A nanobody that recognises this surface must satisfy two kinds of chemistry at once. Greasy and aromatic side chains on the target call for close, water-excluding contact, while positively charged side chains beside them call for polar or acidic partners. An exposed strand adds backbone groups that can be hydrogen-bonded. The target is intraflagellar transport protein 122 homolog (IFT122), a component of the machinery that moves cargo along cilia. The structures and the binding effects described here are computed predictions, not measurements.

Target sequence: MRAVKLWVDNVRDKDQNPQCIYDLAFHPEGKLLIVTAGSRVLVYDSSDGRVQQTLKGHRDLVYCLSYTRDGSRFASGGADKTVIIWDAESGEGVLKYTHNDSIQCLAYSPVSQLLLSCTSSDIG

Starting nanobody sequence: QVQLQESGGGLVQAGGSLRLSCAASGSPVSKYFNTWYRQAPGKQREWVATMNSKGTILYASSVEGRFTLSRDNAKNTVYLQMNSLKPEDTAVYYCNLDDFDDDYWGQGTQVTVSS

In silico complex, binder last:
């Protein structure tokens, strides 16, 4: 079996440099794709690659994303040590809180609304 | 110019309760994420609980079931009800308001839980 190219987007920062992508996640029903892009989260239509929303709230690089099982919410975290929980439909920040160090990964429980966040133990 | 004043800290025996208050001036608390953090001596600041503008609340696992976050919009005050206190809850507790653009901090209130 071979992958079939549906669409491509070249993500750039404001200076037109290529933007490193640290994480991506499909909505559980597959219609949306969220992607880290610097301090932003981009929400794509998965069928045609159009950016539906650009979510701003982080003050530094976003490293990780996770959807809830039902797709109603997702979490983002990164170098600003902050976890933001977003309403997936509206793009509104629902909750925000800060840990002691960068958020390296996130995972929602597949059976509950519990969120696990992992931070770096390397404080310097 | 938002200003925050925490109160309600003190000395309490293990198993006891305290209610912390964070009175705000200069802007409605309902505009912000309302968060409590704490910092024990020699340790890093630790997140305790957060409430958004619509009243959705999340707690740290170490306090869930024992602490309750609430607010009174008419008094422009955020509360942290702390029940079943343990010596490990001893810390300076800080109130924080944050709206993505600006964040504001109180000066902290000391909570000491004796065994």
């Amino acid at each position: 079996m071979r992958a079939v190219k549906l669409w491509v987007d070249n993500v750039r920062d404001k200076d037109q440099n290529p933007q490193c992508i640290y994480d991506l996640a499909f909505h559980p029903e597959g219609k949306l794709l969220i992607v880290t892009a610097g301090s932003r989260v981009l929400v794509y239509d998965s069928s045609d690659g159009r950016v539906q929303q650009t979510l701003k709230g982080h003050r530094d690089l976003v490293y990780c994303l996770s959807y809830t099982r039902d797709g109603s919410r997702f979490a983002s975290g990164g170098a600003d040590k902050t976890v933001i929980i977003w309403d997936a439909e509206s793009g509104e920040g629902v909750l925000k809180y800060t840990h002691n160090d960068s958020i390296q990964c996130l995972a929602y429980s597949p059976v509950s609304q519990l969120l696990l966040s992992c931070t770096s133990s390397d404080i310097g | 110019q938002v200003q925050l004043q925490e109160s309600g800290g003190g000395l309490v025996q293990a198993g006891g309760s305290l209610r912390l208050s964070c009175a705000a001036s200069g802007s409605p608390v309902s505009k912000y994420f309302n968060t409590w953090y704490r910092q024990a001596p020699g340790k890093q600041r630790e997140w305790v609980a957060t409430m958004n503008s619509k009243g959705t609340i999340l707690y740290a696992s170490s306090v869930e079931g024992r602490f309750t976050l609430s607010r009174d919009n008419a008094k422009n005050t955020v509360y942290l009800q702390m029940n079943s206190l343990k010596p490990e809850d001893t810390a300076v507790y800080y109130c924080n308001l944050d709206d993505f653009d600006d964040d504001y901090w109180g000066q902290g209130t000391q909570v000491t839980v004796s065994s």

The modelled site centres on the target strand V94–T98, with I84, G93, N100 and the basic residues R59 and R73 nearby. In the starting nanobody, F33 of CDR1 lay against G93, V94, L95 and K96. From CDR2, N52 hydrogen-bonded through its side chain to the backbone of V94, T56 touched V94, and L58 covered L95. In CDR3, D98 formed salt bridges with R59 and K96, while F100 packed against G57, I84 and K96. Framework residues Y37, Q44, R45 and W47 reached the target's Y97, T98 and N100. This nanobody was the first parent sequence.

### Variant 1: F33→S

The change replaced the CDR1 phenylalanine, which packed against the target's G93, V94, L95 and K96, with a small, polar serine. The variant was inferior by the score, and the parent sequence stayed as it was. The model did not place S33 reliably, so its new contacts are unknown. A likely reason is the loss of hydrophobic surface facing V94 and L95.

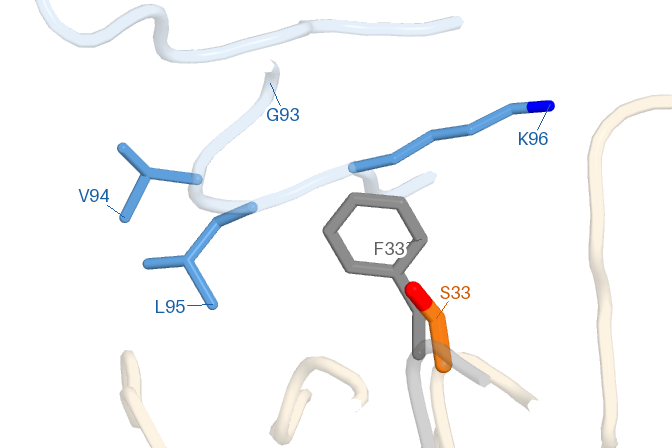
Close-up of F33→S, with the old side chain in gray, the new one in orange and target residues G93, V94, L95 and K96 in blue. These views use one predicted model apiece and draw its polar contacts as dashes; the discussion ignores those that don't recur across predictions.

### Variant 2: F33→Y + T56→I + D101→E

Three changes were combined. F33 kept its broad contact with the target strand in the parent sequence, T56 in CDR2 packed against V94, and D101 in CDR3 made only slight contact with R59. Together the changes were predicted to impair binding, and none was kept. None of the new side chains had a dependable position, and the combination does not show which change was responsible. One possible contributor is the tyrosine hydroxyl, which brings polarity to a greasy contact.

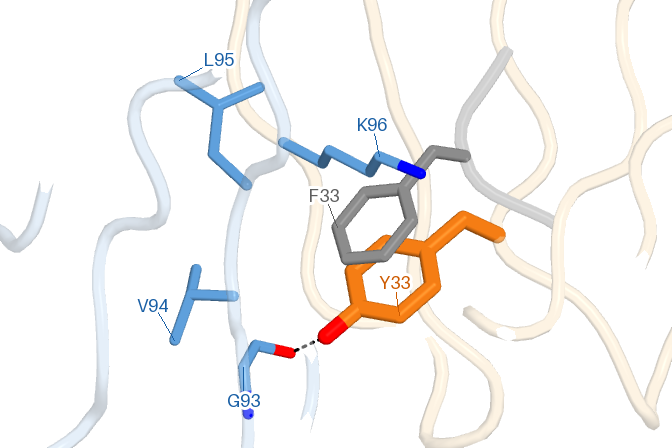
Close-up of F33→Y beside target residues G93, V94, L95 and K96.

### Variant 3: T50→W

T50, in CDR2, lightly touched the target's L95, K96 and Y97. The change put the largest natural side chain in place of a small one. It was predicted to be deleterious, so T50 remained. The position of W50 was too uncertain to read contacts from. Its bulk may have been hard to accommodate in a spot that threonine had filled modestly.

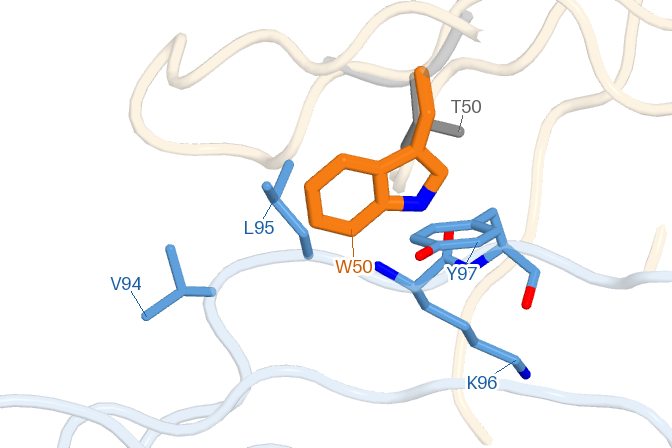
Close-up of T50→W, laid onto the parent's pose, with target residues V94, L95, K96 and Y97.

### Variant 4: F33→T + T35→D + T50→L

This variant altered F33, with its packing along G93 to K96, together with two lighter contacts: T35 in CDR1, near K96, and T50 in CDR2, near L95, K96 and Y97. It was a poorer predicted binder than the parent sequence, which was retained. The modelled placement was unreliable at all three positions. Exchanging phenylalanine for small, polar threonine probably cost hydrophobic contact, but the effects of the three changes cannot be separated.

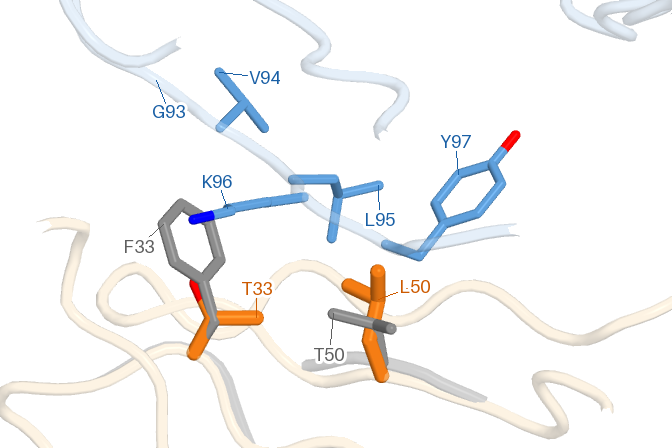
Close-up of F33→T and T50→L, laid onto the parent's pose, with target residues G93, V94, L95, K96 and Y97.

### Variant 5: P28→I + K31→S + S53→P

P28 and K31 belong to CDR1 and S53 to CDR2. None had a steady contact with the target in the parent sequence. By the score, the triple variant was inferior, and all three original residues stayed. The new residues could not be placed with confidence either. The contacts do not explain this result; an effect on the loops themselves is possible but was not shown.

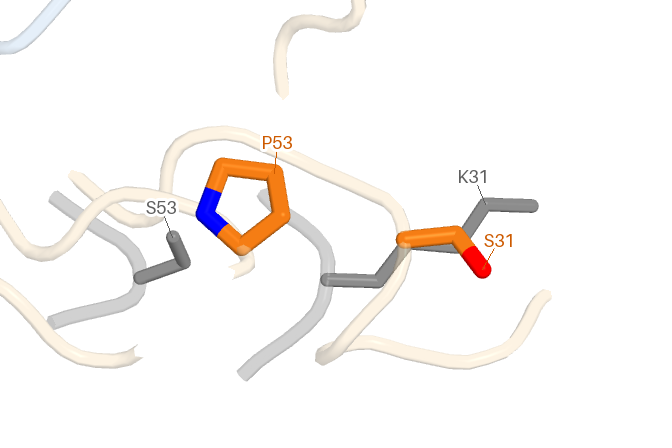
Close-up of K31→S and S53→P, with no target residue near enough to be drawn.

### Variant 6: D98→E

D98, in CDR3, bridged the target's basic R59 and K96 and also packed against K96. Glutamate keeps the negative charge but carries it on a longer side chain. The change was predicted to impair binding, and aspartate was kept. No trustworthy contacts could be assigned to E98. Because the charge was unchanged, the added length is the likelier source of the trouble.

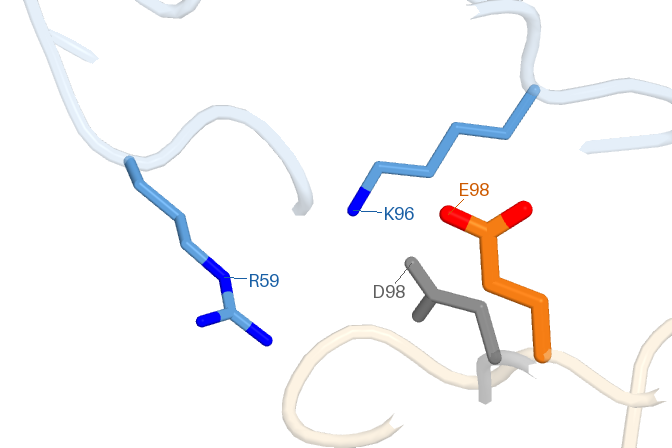
Close-up of D98→E beside target residues R59 and K96.

### Variant 7: I57→Y

I57 sat in CDR2 without a steady contact to the target. The change introduced a larger aromatic side chain with a hydroxyl group. It was predicted to improve binding, and the variant became the new parent sequence. Y57 itself made only slight contact with L95. Elsewhere, T50 now packed against Y97, while D98 lost its salt bridge with R59 and kept the one with K96. The added aromatic surface near L95 may have helped, though so light a contact is only a partial explanation.

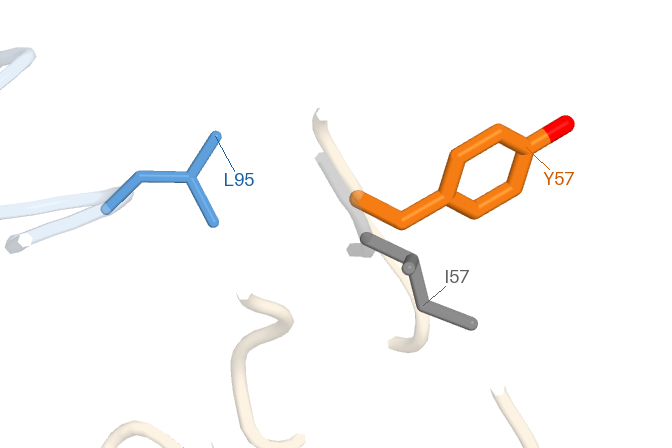
Close-up of I57→Y beside target residue L95.

### Variant 8: Y57→I + L58→T

One change returned position 57 to isoleucine, removing the light contact with L95. The other replaced its CDR2 neighbour L58, which packed against L95 and Y97, with threonine. The pair was predicted to be strongly deleterious, and Y57 and L58 both stayed. Neither new side chain was positioned with confidence. Restoring I57 alone would simply recreate the starting nanobody, a smaller step down, so L58→T probably contributed, perhaps by putting a shorter, more polar side chain against a greasy patch.

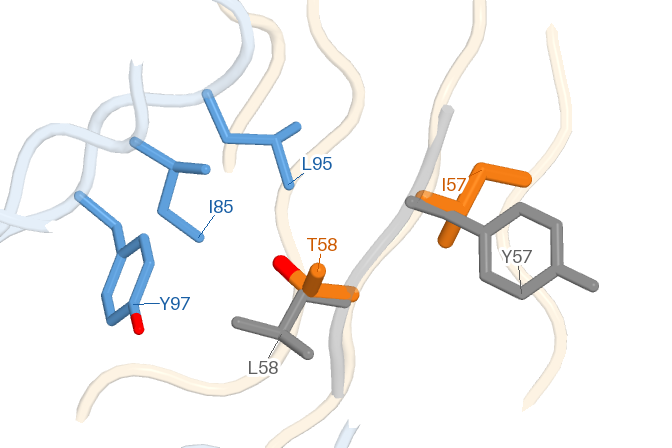
Close-up of Y57→I and L58→T, laid onto the parent's pose, with target residues I85, L95 and Y97.

### Variant 9: T35→D

T35, in CDR1, made slight contact with the target's K96 and Y97. Here aspartate was tested at this position alone, placing a negative charge near a lysine. The variant was far inferior by the score, and T35 was retained. D35 had no reliable modelled position. Charge attraction to K96 evidently did not rescue the variant, and the light contacts of T35 do not account for so large a fall.

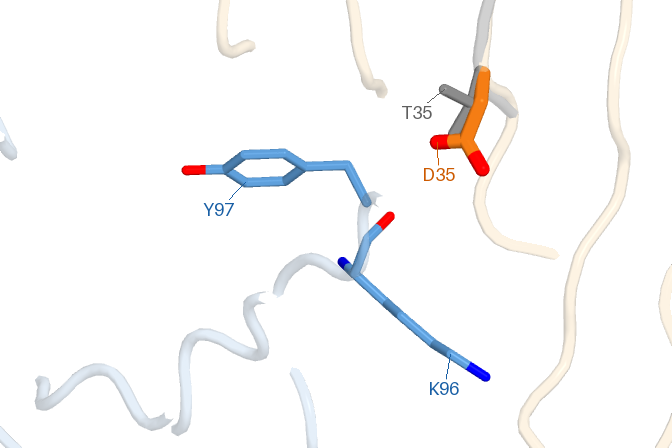
Close-up of T35→D, laid onto the parent's pose, with target residues K96 and Y97.

### Variant 10: N52→G + F100→M

N52, in CDR2, hydrogen-bonded through its side chain to the backbone of V94 and packed against that residue. F100, in CDR3, packed against G57, I84 and K96. Changing both gave a poorer predicted binder, so neither change was carried forward. G52 made only slight contact with V94 and L95, and M100 packed against I84 and W86. T56 gained a hydrogen bond to R73, but T50 lost one to the backbone of K96. Glycine has no side chain with which to replace asparagine's hydrogen bond, a likely part of the cost; the share due to methionine is unknown.

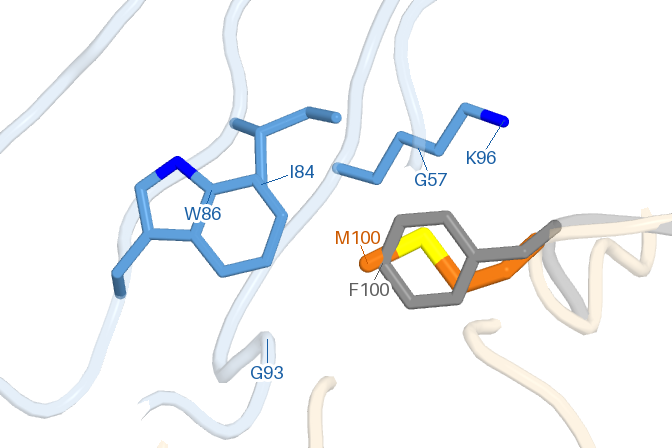
Close-up of F100→M, with target residues G57, I84, W86, G93 and K96.

### Variant 11: D98→L

In the parent sequence, D98 packed against K96 and formed a salt bridge with it. Leucine is similar in size but uncharged and hydrophobic. The swap was predicted to be deleterious, leaving D98 in place. L98 still packed against K96, but the salt bridge was gone, as were T50's hydrogen bond to the K96 backbone and F100's packing on I84. The lost charge pairing with lysine is the simplest explanation.

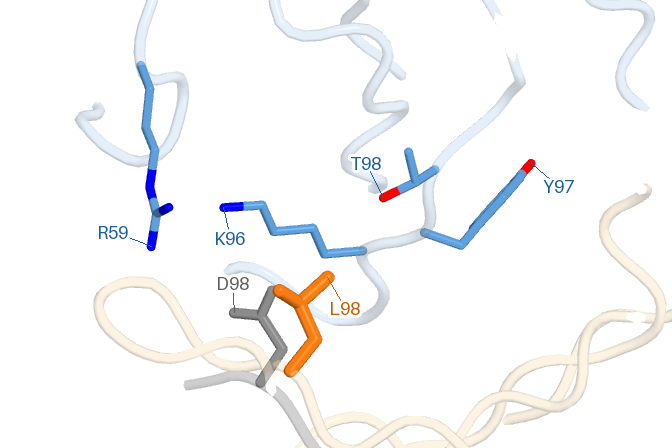
Close-up of D98→L, with target residues R59, K96, Y97 and T98.

### Variant 12: F33→Y

This change had appeared earlier in a combination and was now made alone. F33 still packed against G93, V94, L95 and K96. Binding was predicted to be greatly impaired, and phenylalanine stayed. The model gave Y33 no dependable placement. Since tyrosine keeps the aromatic ring, the added hydroxyl is the natural suspect at this largely hydrophobic contact.

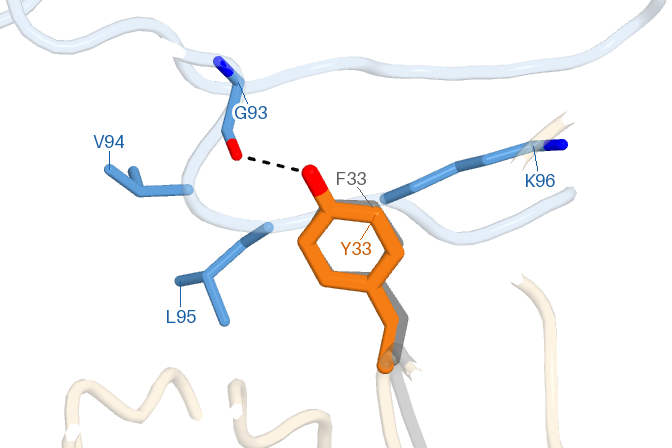
Close-up of F33→Y in the I57→Y parent, with target residues G93, V94, L95 and K96.

### Variant 13: T35→R + F100→W

T35 lightly touched K96 and Y97, and F100 packed against G57, I84 and K96. The variant brought in a long, positively charged side chain at the first position and a larger aromatic at the second. It was a far poorer predicted binder, and the parent sequence was unchanged. Neither R35 nor W100 was placed reliably. Arginine's positive charge close to K96 may have been unfavourable, but the pair does not isolate it.

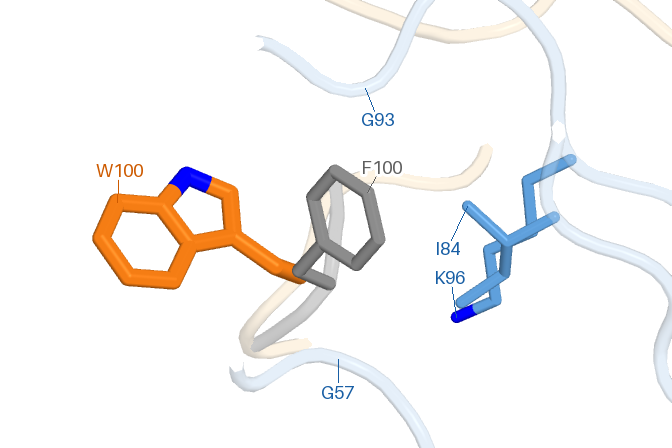
Close-up of F100→W, laid onto the parent's pose, with target residues G57, I84, G93 and K96.

### Variant 14: F100→W + D103→S

F100 again gave way to tryptophan, this time alongside a change at D103, a CDR3 residue with no steady target contact. The variant was superior by the score, and both changes entered the parent sequence. W100 packed against G57, I84, G93 and K96, and its backbone hydrogen-bonded to R59. S103 made no steady contact. Tryptophan's larger aromatic surface offers a plausible reason, although the contribution of D103→S was not tested separately.

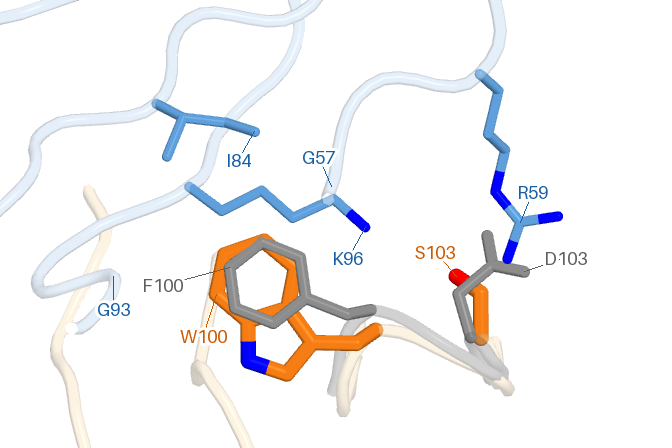
Close-up of F100→W and D103→S, with target residues G57, R59, I84, G93 and K96.

### Variant 15: T50→D + L58→E

Both CDR2 residues packed against the target's L95 and Y97. The changes gave each position an acidic side chain. Together they were predicted to be severely deleterious, and T50 and L58 were kept. Neither acid could be located confidently. Negative charges set against a hydrophobic and aromatic patch probably lose favourable contact, though the two effects remain entangled.

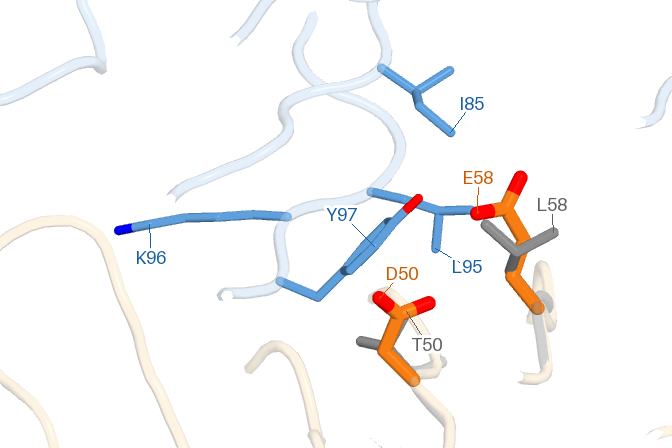
Close-up of T50→D and L58→E, laid onto the parent's pose, with target residues I85, L95, K96 and Y97.

### Variant 16: M51→V + T56→I + L58→W

All three positions lie in CDR2. M51 lightly touched L95, T56 packed against V94 and L95, and L58 packed against L95 and Y97. By the score the variant was far inferior, and none of its changes survived. The new side chains lacked a reliable pose. All three replacements are hydrophobic, so greasiness alone was not enough; the bulk of W58 may have been a problem, but no single change can be blamed.

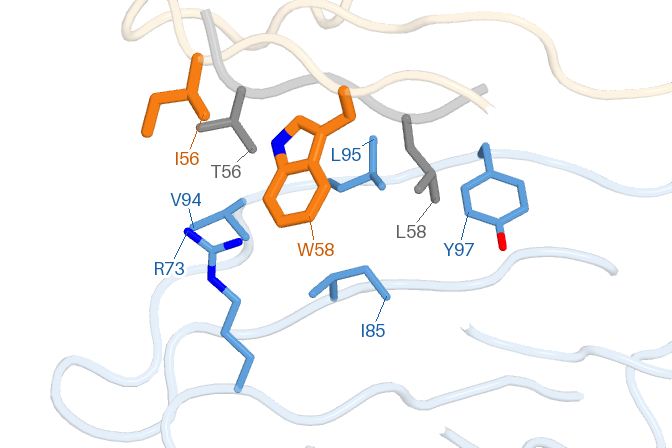
Close-up of T56→I and L58→W, with target residues R73, I85, V94, L95 and Y97.

### Variant 17: F33→I + M51→G + D101→E

F33 packed against V94, L95 and K96, M51 lightly touched L95, and the backbone of D101 hydrogen-bonded to R59. The changes supplied a smaller hydrophobic residue, a glycine and a longer acid. This combination was predicted to improve binding, and all three changes joined the parent sequence. I33 packed against L95 only, G51 kept its slight contact there, and the E101 backbone kept its hydrogen bond to R59. N52 and W100 gained packing on L95, while W100 lost its contact with G57 and its backbone hydrogen bond to R59. Closer packing around L95 may explain the gain, which belongs to the three changes jointly.

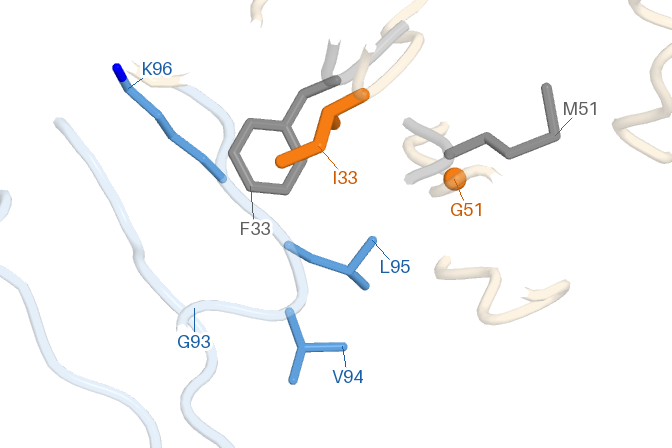
Close-up of F33→I and M51→G, with target residues G93, V94, L95 and K96.

### Variant 18: G51→R + L58→A + D98→T

G51 lightly touched L95, L58 packed against L95 and Y97, and D98 both packed against K96 and formed a salt bridge with it. All three were changed together. The result was a much poorer predicted binder, and the parent sequence was preserved. No reliable contacts were modelled for the replacements. Threonine cannot supply the charge that paired with K96, and alanine offers less hydrophobic surface than leucine; either loss could have contributed.

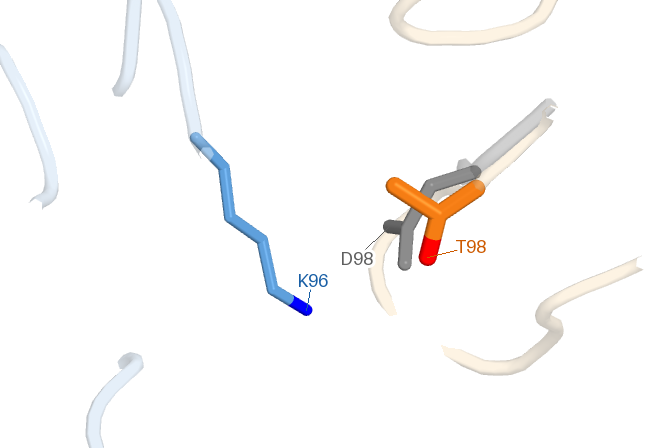
Close-up of D98→T, laid onto the parent's pose, with target residue K96.

### Variant 19: Y57→R + L58→I

Y57 made slight contact with L95, and L58 packed against L95 and Y97. The variant exchanged an aromatic for a positively charged side chain at 57 and one branched hydrophobic residue for another at 58. Overall it was predicted to be neutral, and the parent sequence was kept. R57 had no steady contact, while I58 still packed against L95 and Y97. That preserved hydrophobic contact probably helps explain why so little changed.

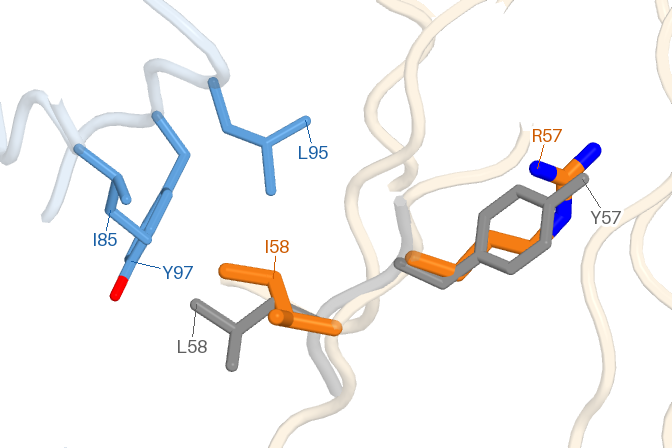
Close-up of Y57→R and L58→I, with target residues I85, L95 and Y97.

### What this target wants from a binder

The best design was the parent sequence established by F33→I + M51→G + D101→E, which also carried I57→Y and F100→W + D103→S. It was a far better predicted binder than the starting nanobody, although its modelled interface earned only moderate confidence.

Final nanobody sequence: QVQLQESGGGLVQAGGSLRLSCAASGSPVSKYINTWYRQAPGKQREWVATGNSKGTYLYASSVEGRFTLSRDNAKNTVYLQMNSLKPEDTAVYYCNLDDWEDSYWGQGTQVTVSS

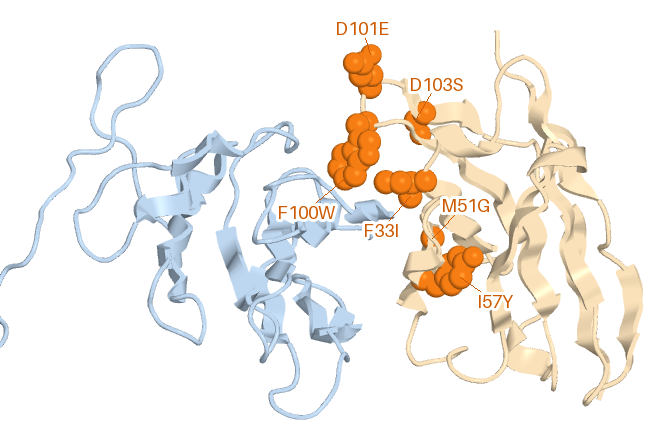
The whole final complex, with the target in pale blue, the binder in pale orange and the side chains that differ from the start as orange spheres.

The predictions favor a binder that surrounds the target's L95 with hydrophobic side chains and answers K96 with a well-placed negative charge. Position 33 should be hydrophobic and free of a hydroxyl: phenylalanine served at first and isoleucine was accepted within a successful combination, whereas tyrosine alone was strongly disfavored and serine was also inferior. Position 58 calls for leucine or a close relative such as isoleucine, to cover L95 and Y97. Threonine, glutamate, tryptophan and alanine there all appeared in much poorer variants, though always with other changes.

At position 98, aspartate is favored for its charge and its length, since neither glutamate nor leucine matched it. Position 100 appears to suit a broad aromatic side chain facing I84, G93, L95 and K96; tryptophan's benefit, however, was never separated from D103→S, and it did not rescue a variant carrying T35→R. N52 is worth keeping for its hydrogen bond to the V94 backbone, although its replacement was tested only alongside another change.

Threonine is the safer choice at positions 35 and 50: aspartate alone at 35 and tryptophan alone at 50 were both disfavored. Position 57 is more forgiving, as tyrosine improved on isoleucine and arginine was tolerated alongside L58→I. The main things to avoid are polar groups at position 33, acidic side chains against the L95 and Y97 patch, and the loss of the negative charge that meets K96.